# Designing an antibody Fv against a bacterial DUF3813 domain-containing protein

Target sequence: MGNQLFQQARESVAYASSVAGGAVQGDKHEAIMKAKNALSSAFVNSTDAERAQLREFQQTIESI

Starting Fv, with each chain numbered sequentially: VH: EVQLVESGGGLVQPGGSLRLSCAASGYTFSSYGLNWVRQAPGKGLEWVGMIIPSNDITRYNQKFKDRFTISVDKSKNTLYLQMNSLRAEDTAVYYCARDIGPVLPDALDYWGQGTLVTVSS VL: DIQMTQSPSSLSASVGDRVTITCRASKTIYADLAWYQQKPGKAPKLLIYSASKLQSGVPSRFSGSGSGTDFTLTISSLQPEDFATYYCQQYLSDPYTFGQGTKVEIK

Folding the sequences together gives this model.
Amino acid sequence: MGNQLFQQARESVAYASSVAGGAVQGDKHEAIMKAKNALSSAFVNSTDAERAQLREFQQTIESI
Amino acid sequence: EVQLVESGGGLVQPGGSLRLSCAASGYTFSSYGLNWVRQAPGKGLEWVGMIIPSNDITRYNQKFKDRFTISVDKSKNTLYLQMNSLRAEDTAVYYCARDIGPVLPDALDYWGQGTLVTVSS
Amino acid sequence: DIQMTQSPSSLSASVGDRVTITCRASKTIYADLAWYQQKPGKAPKLLIYSASKLQSGVPSRFSGSGSGTDFTLTISSLQPEDFATYYCQQYLSDPYTFGQGTKVEIK
């Protein structure tokens, strides 16, 4: 079991990517905003390794 | 074009207080973290702290946590640094700088030209 | 705090030279490293982020490499406008510390 906030951030970014790509029905803007909030929340208590991954997730959100 | 303009520097005596401002334009203010970085004369760069304007999360170099406060006024697209109990070693050019990424601390892609704070008795 | 140590502290070079500057972190920072250029009286300018990604508008003669603890900035053919001080910065863990700087001077 990993950091719950980190897992939520990962899932939120994946969901936003799926909405942006058309694989899942949803509001793209709302999904991206939710993912950004999840990234910010996860960062506070993340390990160094998790923080490096959260920055990669941020790059994904920037690209969609 | 993204612009950051610092102001409010000047000469202050030890123990004094000063508030610096950084006016931001050319981008959506709430979408990017903003940082204060200082540079003492002839010295290197030192990170002071940052704020994420969308949720007001702040992070500080612990060296400054009890004396310096970072805040924003989103209606004015302005970042502030409140400095209290100033010491001679706080003499520096203070820069504001924007995170390249939207919500996490990151590399700093735009910088202002800085404002000089001189703390001298 | 994560200590960032640059080498060398200064160097002299001629236009056209290949210049290499190194930065070492006191513990792994993965790829969360930036390089900045600063000229006298001016603010720093971002060159490289994520250890190896070139910032928009930065000439391709600049490149970054490395991960973990050892990082390198390379200028493949030094130009007159490249005489400046260069700083690395880690942004993995606060405080987001800078290296002490490397001054590149004309020979």
């Amino acid at each position: 079991m990993g950091n719950q906030l980190f897992q939520q951030a990962r899932e939120s970014v994946a969901y936003a990517s799926s909405v942006a790509g058309g694989a899942v029905q949803g509001d793209k803007h709302e999904a991206i905003m939710k993912a950004k909030n999840a990234l910010s929340s996860a960062f506070v208590n993340s390990t160094d390794a998790e923080r490096a991954q959260l920055r990669e997730f941020q790059q994904t959100i920037e690209s969609i | 074009e993204v612009q950051l303009v610092e102001s409010g520097g000047g000469l202050v005596q030890p123990g004094g207080s000063l508030r610096l401002s950084c006016a931001a334009s050319g981008y959506t203010f709430s979408s990017y973290g903003l940082n204060w970085v200082r540079q003492a004369p002839g010295k290197g760069l030192e990170w002071v702290g940052m704020i994420i304007p969308s949720n007001d999360i702040t992070r500080y170099n612990q060296k400054f946590k009890d004396r310096f406060t970072i805040s924003v006024d989103k209606s004015k697209n302005t970042l502030y640094l409140q400095m209290n109990s100033l010491r001679a070693e706080d003499t520096a050019v203070y820069y504001c700088a924007r995170d390249i990424g939207p919500v996490l601390p990151d590399a700093l892609d735009y910088w202002g030209q800085g404002t000089l704070v001189t703390v001298s008795s | 705090d994560i200590q960032m140590t640059q080498s060398p502290s200064s160097l002299s070079a001629s236009v056209g030279d290949r210049v290499t500057i190194t930065c070492r972190a006191s513990k792994t920072i993965y790829a969360d490293l930036a390089w900045y250029q600063q000229k006298p009286g001016k603010a720093p300018k971002l060159l490289i982020y994520s250890a190896s990604k070139l910032q928009s508008g930065v000439p391709s003669r600049f490149s970054g490499s490395g991960s973990g603890t050892d990082f390198t900035l390379t200028i493949s053919s030094l130009q007159p406008e490249d005489f400046a001080t260069y700083y690395c910065q880690q942004y993995l863990s606060d405080p987001y510390t800078f290296g002490q700087g490397t001054k590149v001077e004309i020979k």

Every structure and every effect on binding described here comes from computational prediction, not from a laboratory test.

## 1. Heavy L104F/light Y30M

Heavy L104 lies in CDR-H3 and light Y30 in CDR-L1. The starting design, our first parent, has no reliable placement on the target, so neither residue has known partners. Modeling suggests that, upon these mutations, the binder loses affinity. The variant cannot be placed reliably either, leaving no contacts to explain the loss. The parent stays.

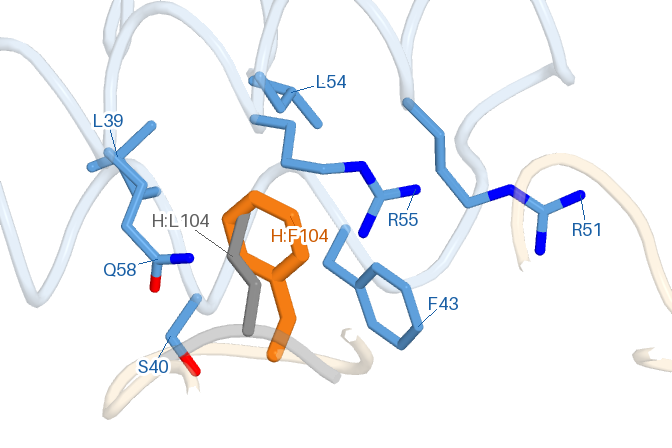
Heavy L104F near target L39, F43, L54 and Q58, with the old side chain in gray, the new one in orange and target residues in blue. Dashes in these pictures mark polar contacts in a single prediction; only those that persist from model to model count as bonds in the text.

## 2. Heavy A107G

Heavy A107, in CDR-H3, likewise has no assignable partners. Removing its methyl group yields a binder predicted to grip the target more firmly, and this becomes the parent. The complex now has a defined arrangement, although G107 makes no consistent contact. Glycine may let the loop adopt a shape that suits its neighbors.

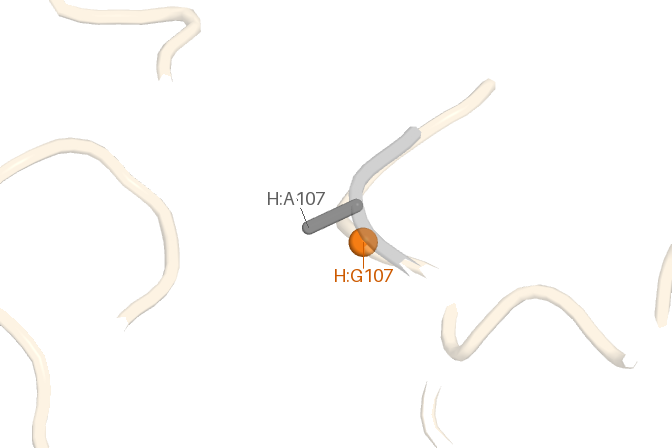
Heavy A107G, with no target residue close enough to be drawn.

## 3. Light Y91W

Light Y91, in CDR-L3, rests against target R55. With tryptophan introduced, predicted affinity falls sharply, and the mutation is dropped. The binder no longer docks convincingly. The site may depend on tyrosine's particular combination of ring size and hydroxyl group.

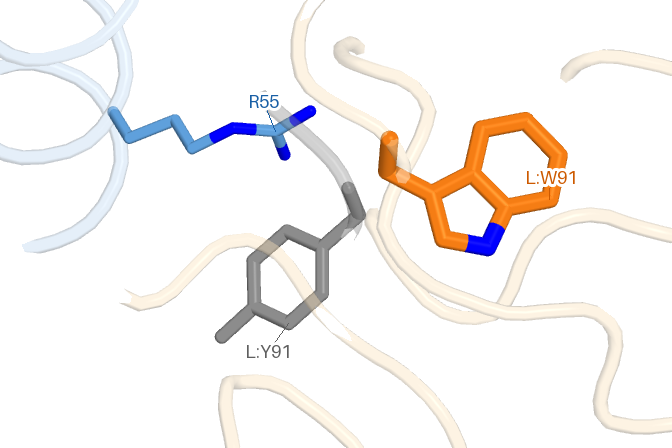
Light Y91W beside target R55.

## 4. Light Y30V/K53L

Light Y30 lies against target A49 and A52, while light K53, in CDR-L2, hydrogen-bonds to target Q59. Modeling suggests that the double mutant loses affinity, so the parent stays. Its placement is uncertain. Valine offers less surface to cover the alanines and leucine's side chain cannot hydrogen-bond, so either mutation could be responsible.

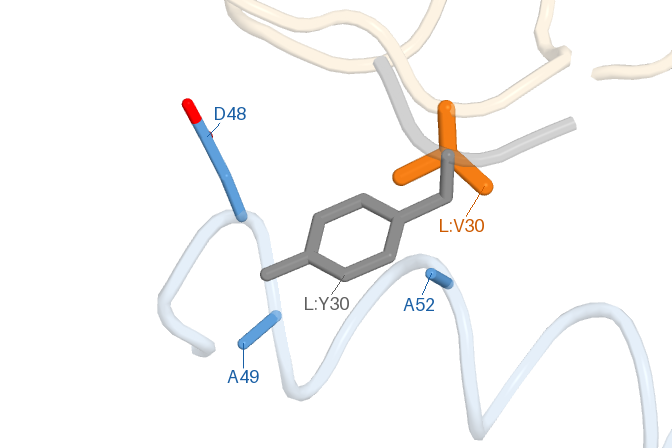
Light Y30V near target D48, A49 and A52.

## 5. Heavy G101R

Heavy G101, in CDR-H3, only grazes target Q58 and E62. Arginine here yields a binder predicted to grip about as firmly as the parent, which is kept.

R101 packs against both residues and forms a salt bridge with E62. Heavy L104 gains contact with target R55, and light L92 gains a backbone hydrogen bond to target R51. However, heavy P102 stops packing against target K36, Q58 and E62. The gains and losses plausibly cancel.

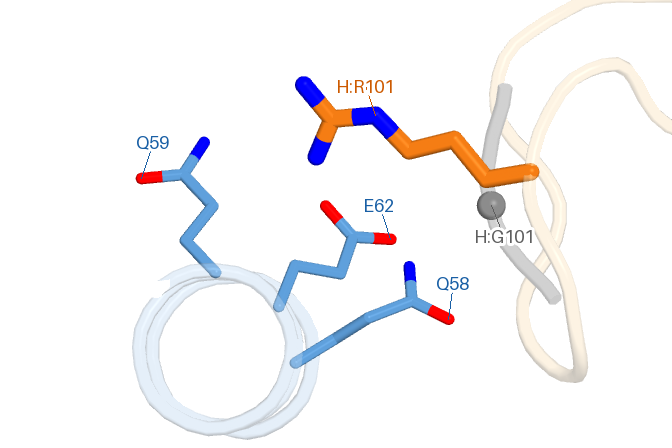
Heavy G101R near target Q58, Q59 and E62.

## 6. Heavy L104P/light D94N

Heavy L104 nestles among target L39, F43, L54 and Q58, with a backbone hydrogen bond to Q58. Light D94, in CDR-L3, forms a salt bridge with target R51. With both replaced, computed affinity falls steeply, and the parent stays.

No dependable complex emerges. Proline shortens the hydrophobic reach and removes the backbone NH, while asparagine removes the charge that pairs with R51. Either could be costly.

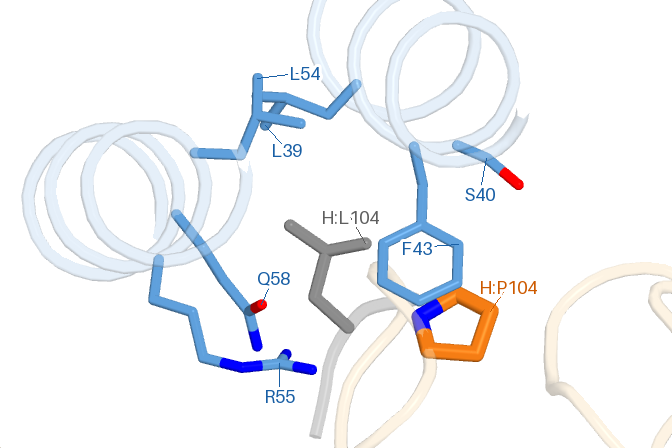
Heavy L104P among target L39, F43, L54 and Q58.

## 7. Heavy I52G/G101Y/light Y30L

Heavy I52, in CDR-H2, brushes target S40. Heavy G101 is marginally in contact with target Q58 and E62, and light Y30 covers target A49 and A52. Modeling suggests that the triple mutant loses a great deal of affinity, and it is discarded. Its position on the target is unresolved. One side chain disappears, a ring is added and another is removed, and their effects cannot be separated.

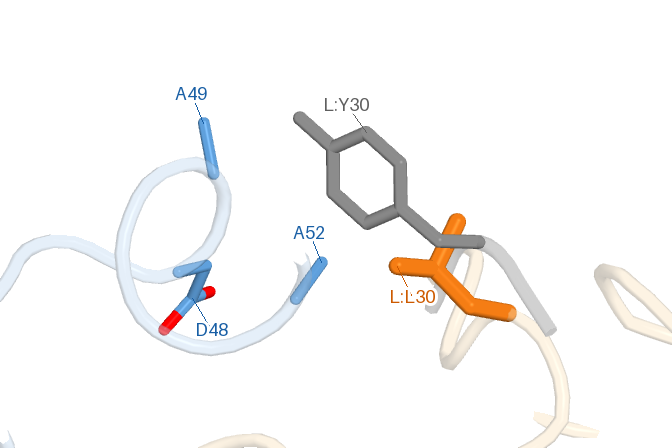
Light Y30L near target D48, A49 and A52.

## 8. Heavy D99E/G101R/light D32W

Heavy D99, in CDR-H3, has no regular target partner, and heavy G101 skims target Q58 and E62. Light D32, in CDR-L1, packs against target R55 and forms a salt bridge with it. Together these mutations yield a binder predicted to grip far more firmly, and it becomes the parent.

Light W32 spreads across target F43, R51, A52 and R55. Heavy R101 hydrogen-bonds to target Q58 and pairs with E62, although it also approaches the like-charged R55. Heavy E99 remains out of steady contact. Heavy I57 and R59 pick up packing with target S41 and V44, respectively, and heavy P102 trades its packing for a backbone hydrogen bond to target Q58.

Tryptophan's broad face suits a surface of aromatic, methyl and arginine groups, which may outweigh the lost salt bridge. G101R alone changed little, but we cannot tell whether D32W, D99E or the combination supplies the gain.

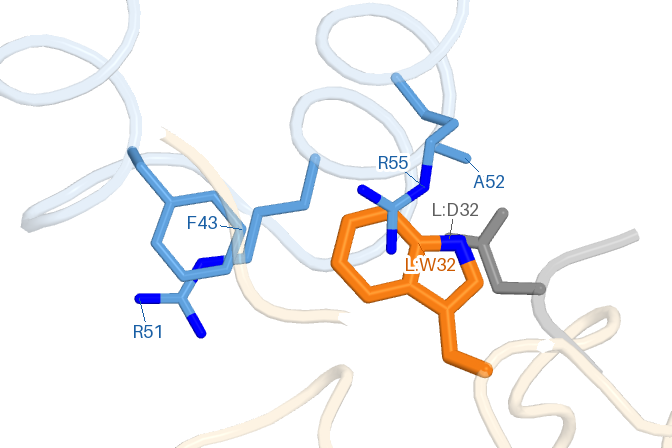
Light D32W against target F43, R51, A52 and R55.

## 9. Light Y30K

Light Y30 now rests on target A52. With lysine introduced, predicted affinity falls sharply, so the parent is retained.

K30 still touches A52. Elsewhere, heavy D106 loses its packing against target R55 and heavy P102 loses its hydrogen bond to target Q58, while heavy L104 and light Y91 gain backbone hydrogen bonds to those two target residues. These shifts do not clearly explain so large a loss. A flexible chain may simply cover this surface less well than a flat ring.

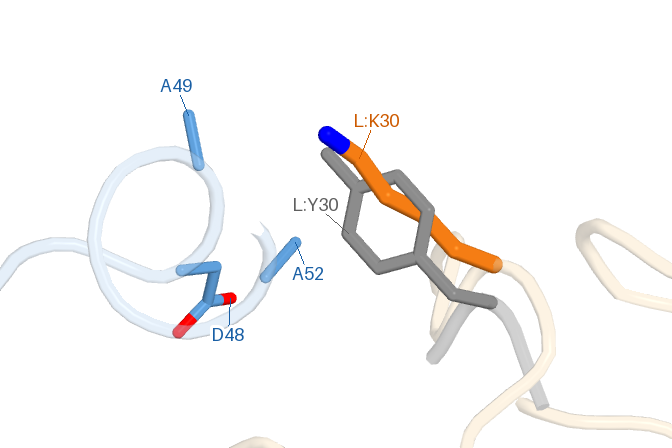
Light Y30K near target D48, A49 and A52.

## 10. Light I29V/Y30K

Light I29, in CDR-L1, makes no lasting target contact, while its neighbor Y30 touches target A52. Modeling suggests that the pair of mutations costs much of the binder's affinity, and the parent stays. The docking becomes unreliable. Y30K was already damaging alone, so it is the likelier cause, and I29V does not rescue it.

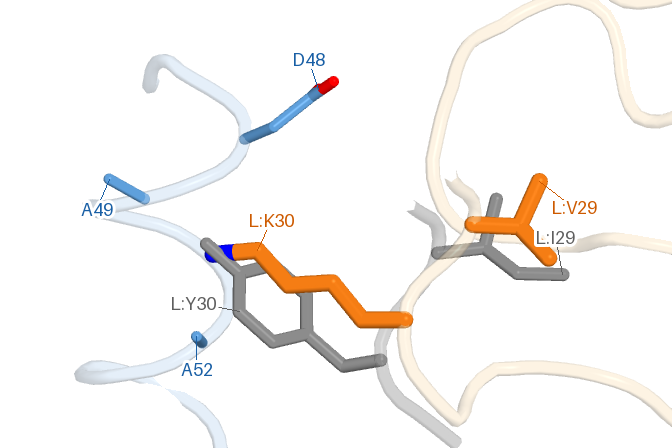
Light I29V/Y30K near target D48, A49 and A52.

## 11. Heavy L104V

Heavy L104 fits against target F43, L54 and Q58. Valine yields a binder predicted to grip far less firmly, and it is not kept. The variant finds no clear placement. Both residues are hydrophobic, but valine is shorter and branches next to the backbone, so this patch probably requires leucine's particular reach and shape.

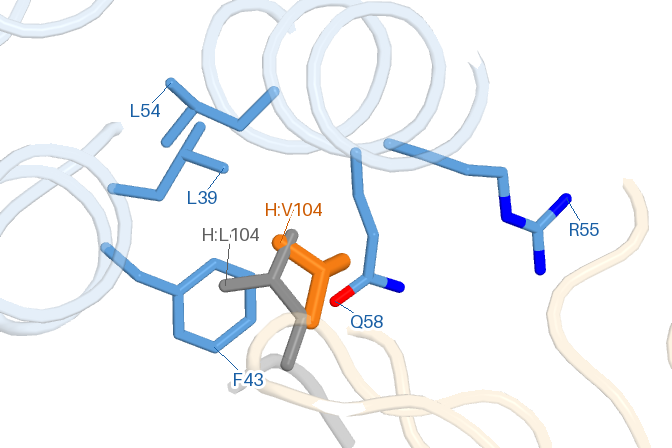
Heavy L104V near target F43, L54 and Q58.

## 12. Heavy I57T/L104I/light W32D

Heavy I57, in CDR-H2, lies against target S40 and S41, and heavy L104 against target F43, L54 and Q58. Light W32 covers target F43, R51, A52 and R55. With all three replaced, computed affinity drops steeply, and the parent stays.

The complex is poorly defined. Threonine is smaller and more polar, isoleucine moves the branch point, and restoring aspartate removes the broad ring. Any of these could weaken packing.

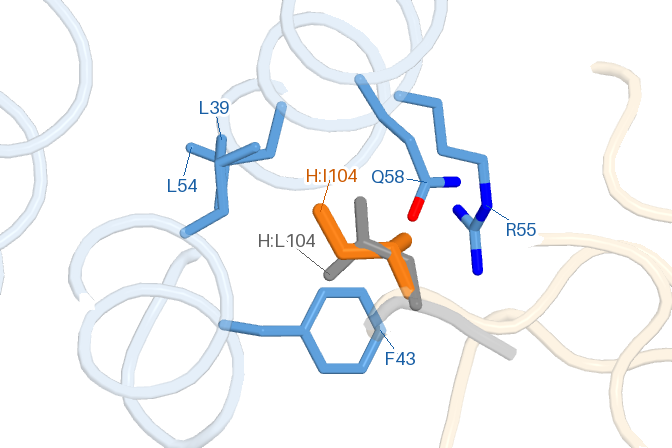
Heavy L104I near target L39, F43, L54 and Q58.

## 13. Heavy R59Y/light D94R

Heavy R59, in CDR-H2, packs against target F43 and V44 and lies near the like-charged target R51. Light D94 forms a salt bridge with that same arginine. Modeling suggests that the binder loses much of its affinity upon these mutations, and both are dropped.

There is no trustworthy new arrangement. R59Y removes one positive charge near R51, but D94R would turn an attraction into a repulsion. That is a plausible cause, though disturbed packing at heavy 59 may contribute.

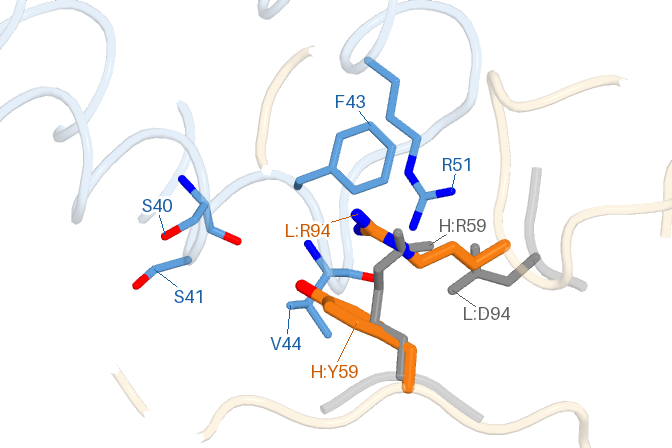
Heavy R59Y/light D94R, laid onto the parent's pose, near target F43, V44 and R51.

## 14. Light I29V/Y96V

Neither light I29 nor light Y96, in CDR-L3, consistently touches the target. Replacing both with valine yields a binder predicted to grip more firmly, and it becomes the parent. The valines make no steady contact either, so the interface does not explain the gain. Smaller side chains may help the loops settle, but neither mutation has been tested alone.

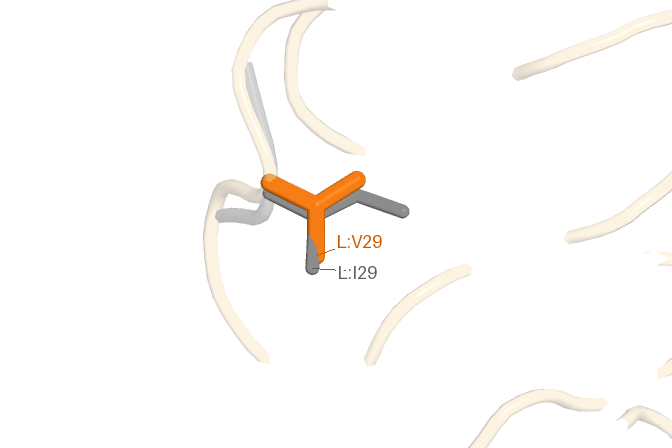
Light I29V, with no target residue near enough to be drawn.

## 15. Heavy P102G/L104I/light L92F

Heavy P102 lightly touches target Q58, and heavy L104 sits against target F43, L54 and Q58. Light L92, in CDR-L3, packs against target D48 and R51, with a backbone hydrogen bond to R51. With these mutations introduced, predicted affinity falls sharply, and the parent stays.

The binder cannot be placed with any certainty. Glycine may loosen CDR-H3, isoleucine may fit the hydrophobic patch poorly, and phenylalanine may crowd target R51. Their shares are unknown.

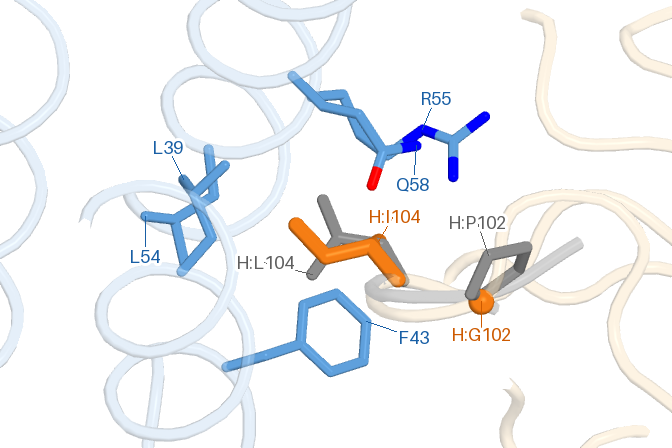
Heavy P102G/L104I near target L39, F43, L54 and Q58.

## 16. Light Y91F

Light Y91 makes only glancing contact with target F43 and R55. Modeling suggests that, upon removal of its hydroxyl, the binder loses a great deal of affinity, so the parent is kept.

F91 instead brushes target R10, which suggests that the binder has moved to another site. Since tryptophan also fared badly, tyrosine may help organize the binding loops, though its light contacts do not show how.

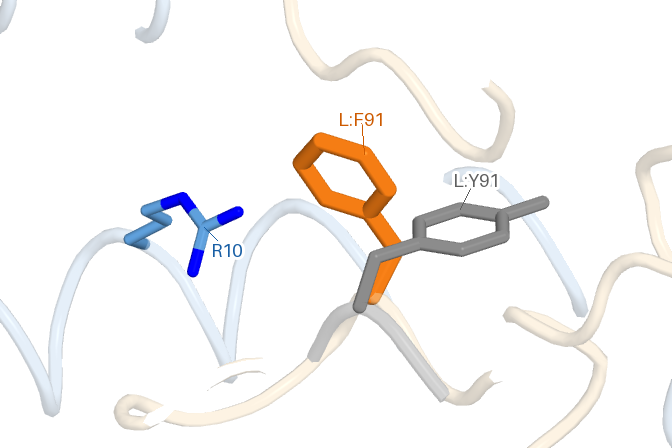
Light Y91F near target R10, with the parent laid onto the new pose.

## What the target wants from a binder

The best design comes from step 14 and carries heavy D99E/G101R/A107G and light I29V/D32W/Y96V. It is predicted to bind far better than the starting Fv, with a well-defined interface.

Its sequence is: VH: EVQLVESGGGLVQPGGSLRLSCAASGYTFSSYGLNWVRQAPGKGLEWVGMIIPSNDITRYNQKFKDRFTISVDKSKNTLYLQMNSLRAEDTAVYYCAREIRPVLPDGLDYWGQGTLVTVSS VL: DIQMTQSPSSLSASVGDRVTITCRASKTVYAWLAWYQQKPGKAPKLLIYSASKLQSGVPSRFSGSGSGTDFTLTISSLQPEDFATYYCQQYLSDPVTFGQGTKVEIK

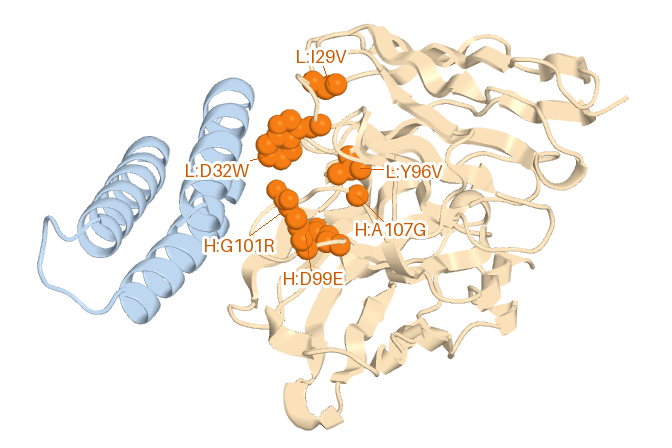
The final complex, with the target in pale blue, the binder in pale orange and the side chains that differ from the start as orange spheres.

The predictions favor close hydrophobic packing on the target's helical surface around F43. Leucine at heavy 104 meets target F43, L54 and Q58, flanked by heavy V103 on target K36 and L39 and heavy P105 on target F43. A broad aromatic ring at light 32 covers target F43, R51, A52 and R55, with light Y30 and L92 extending the packing to target A52 and D48.

Around this core, the favored design matches charges: light D94 with target R51, heavy D106 with target R55, and heavy R101 with target E62. Heavy N55 and light S93 add hydrogen bonds to target S40 and D48, while heavy I57 and R59 cover target S41 and V44. Not all these contacts were tested individually. Small residues outside the contact surface also appear helpful, most clearly glycine at heavy 107.

The predictions argue against replacing light Y91, light Y30 or heavy L104, even conservatively. Every variant that did so fared worse, with Y91W, Y91F, Y30K and L104V each damaging alone. They also discourage removing the negative charge at light 94, although that evidence comes only from combined mutations.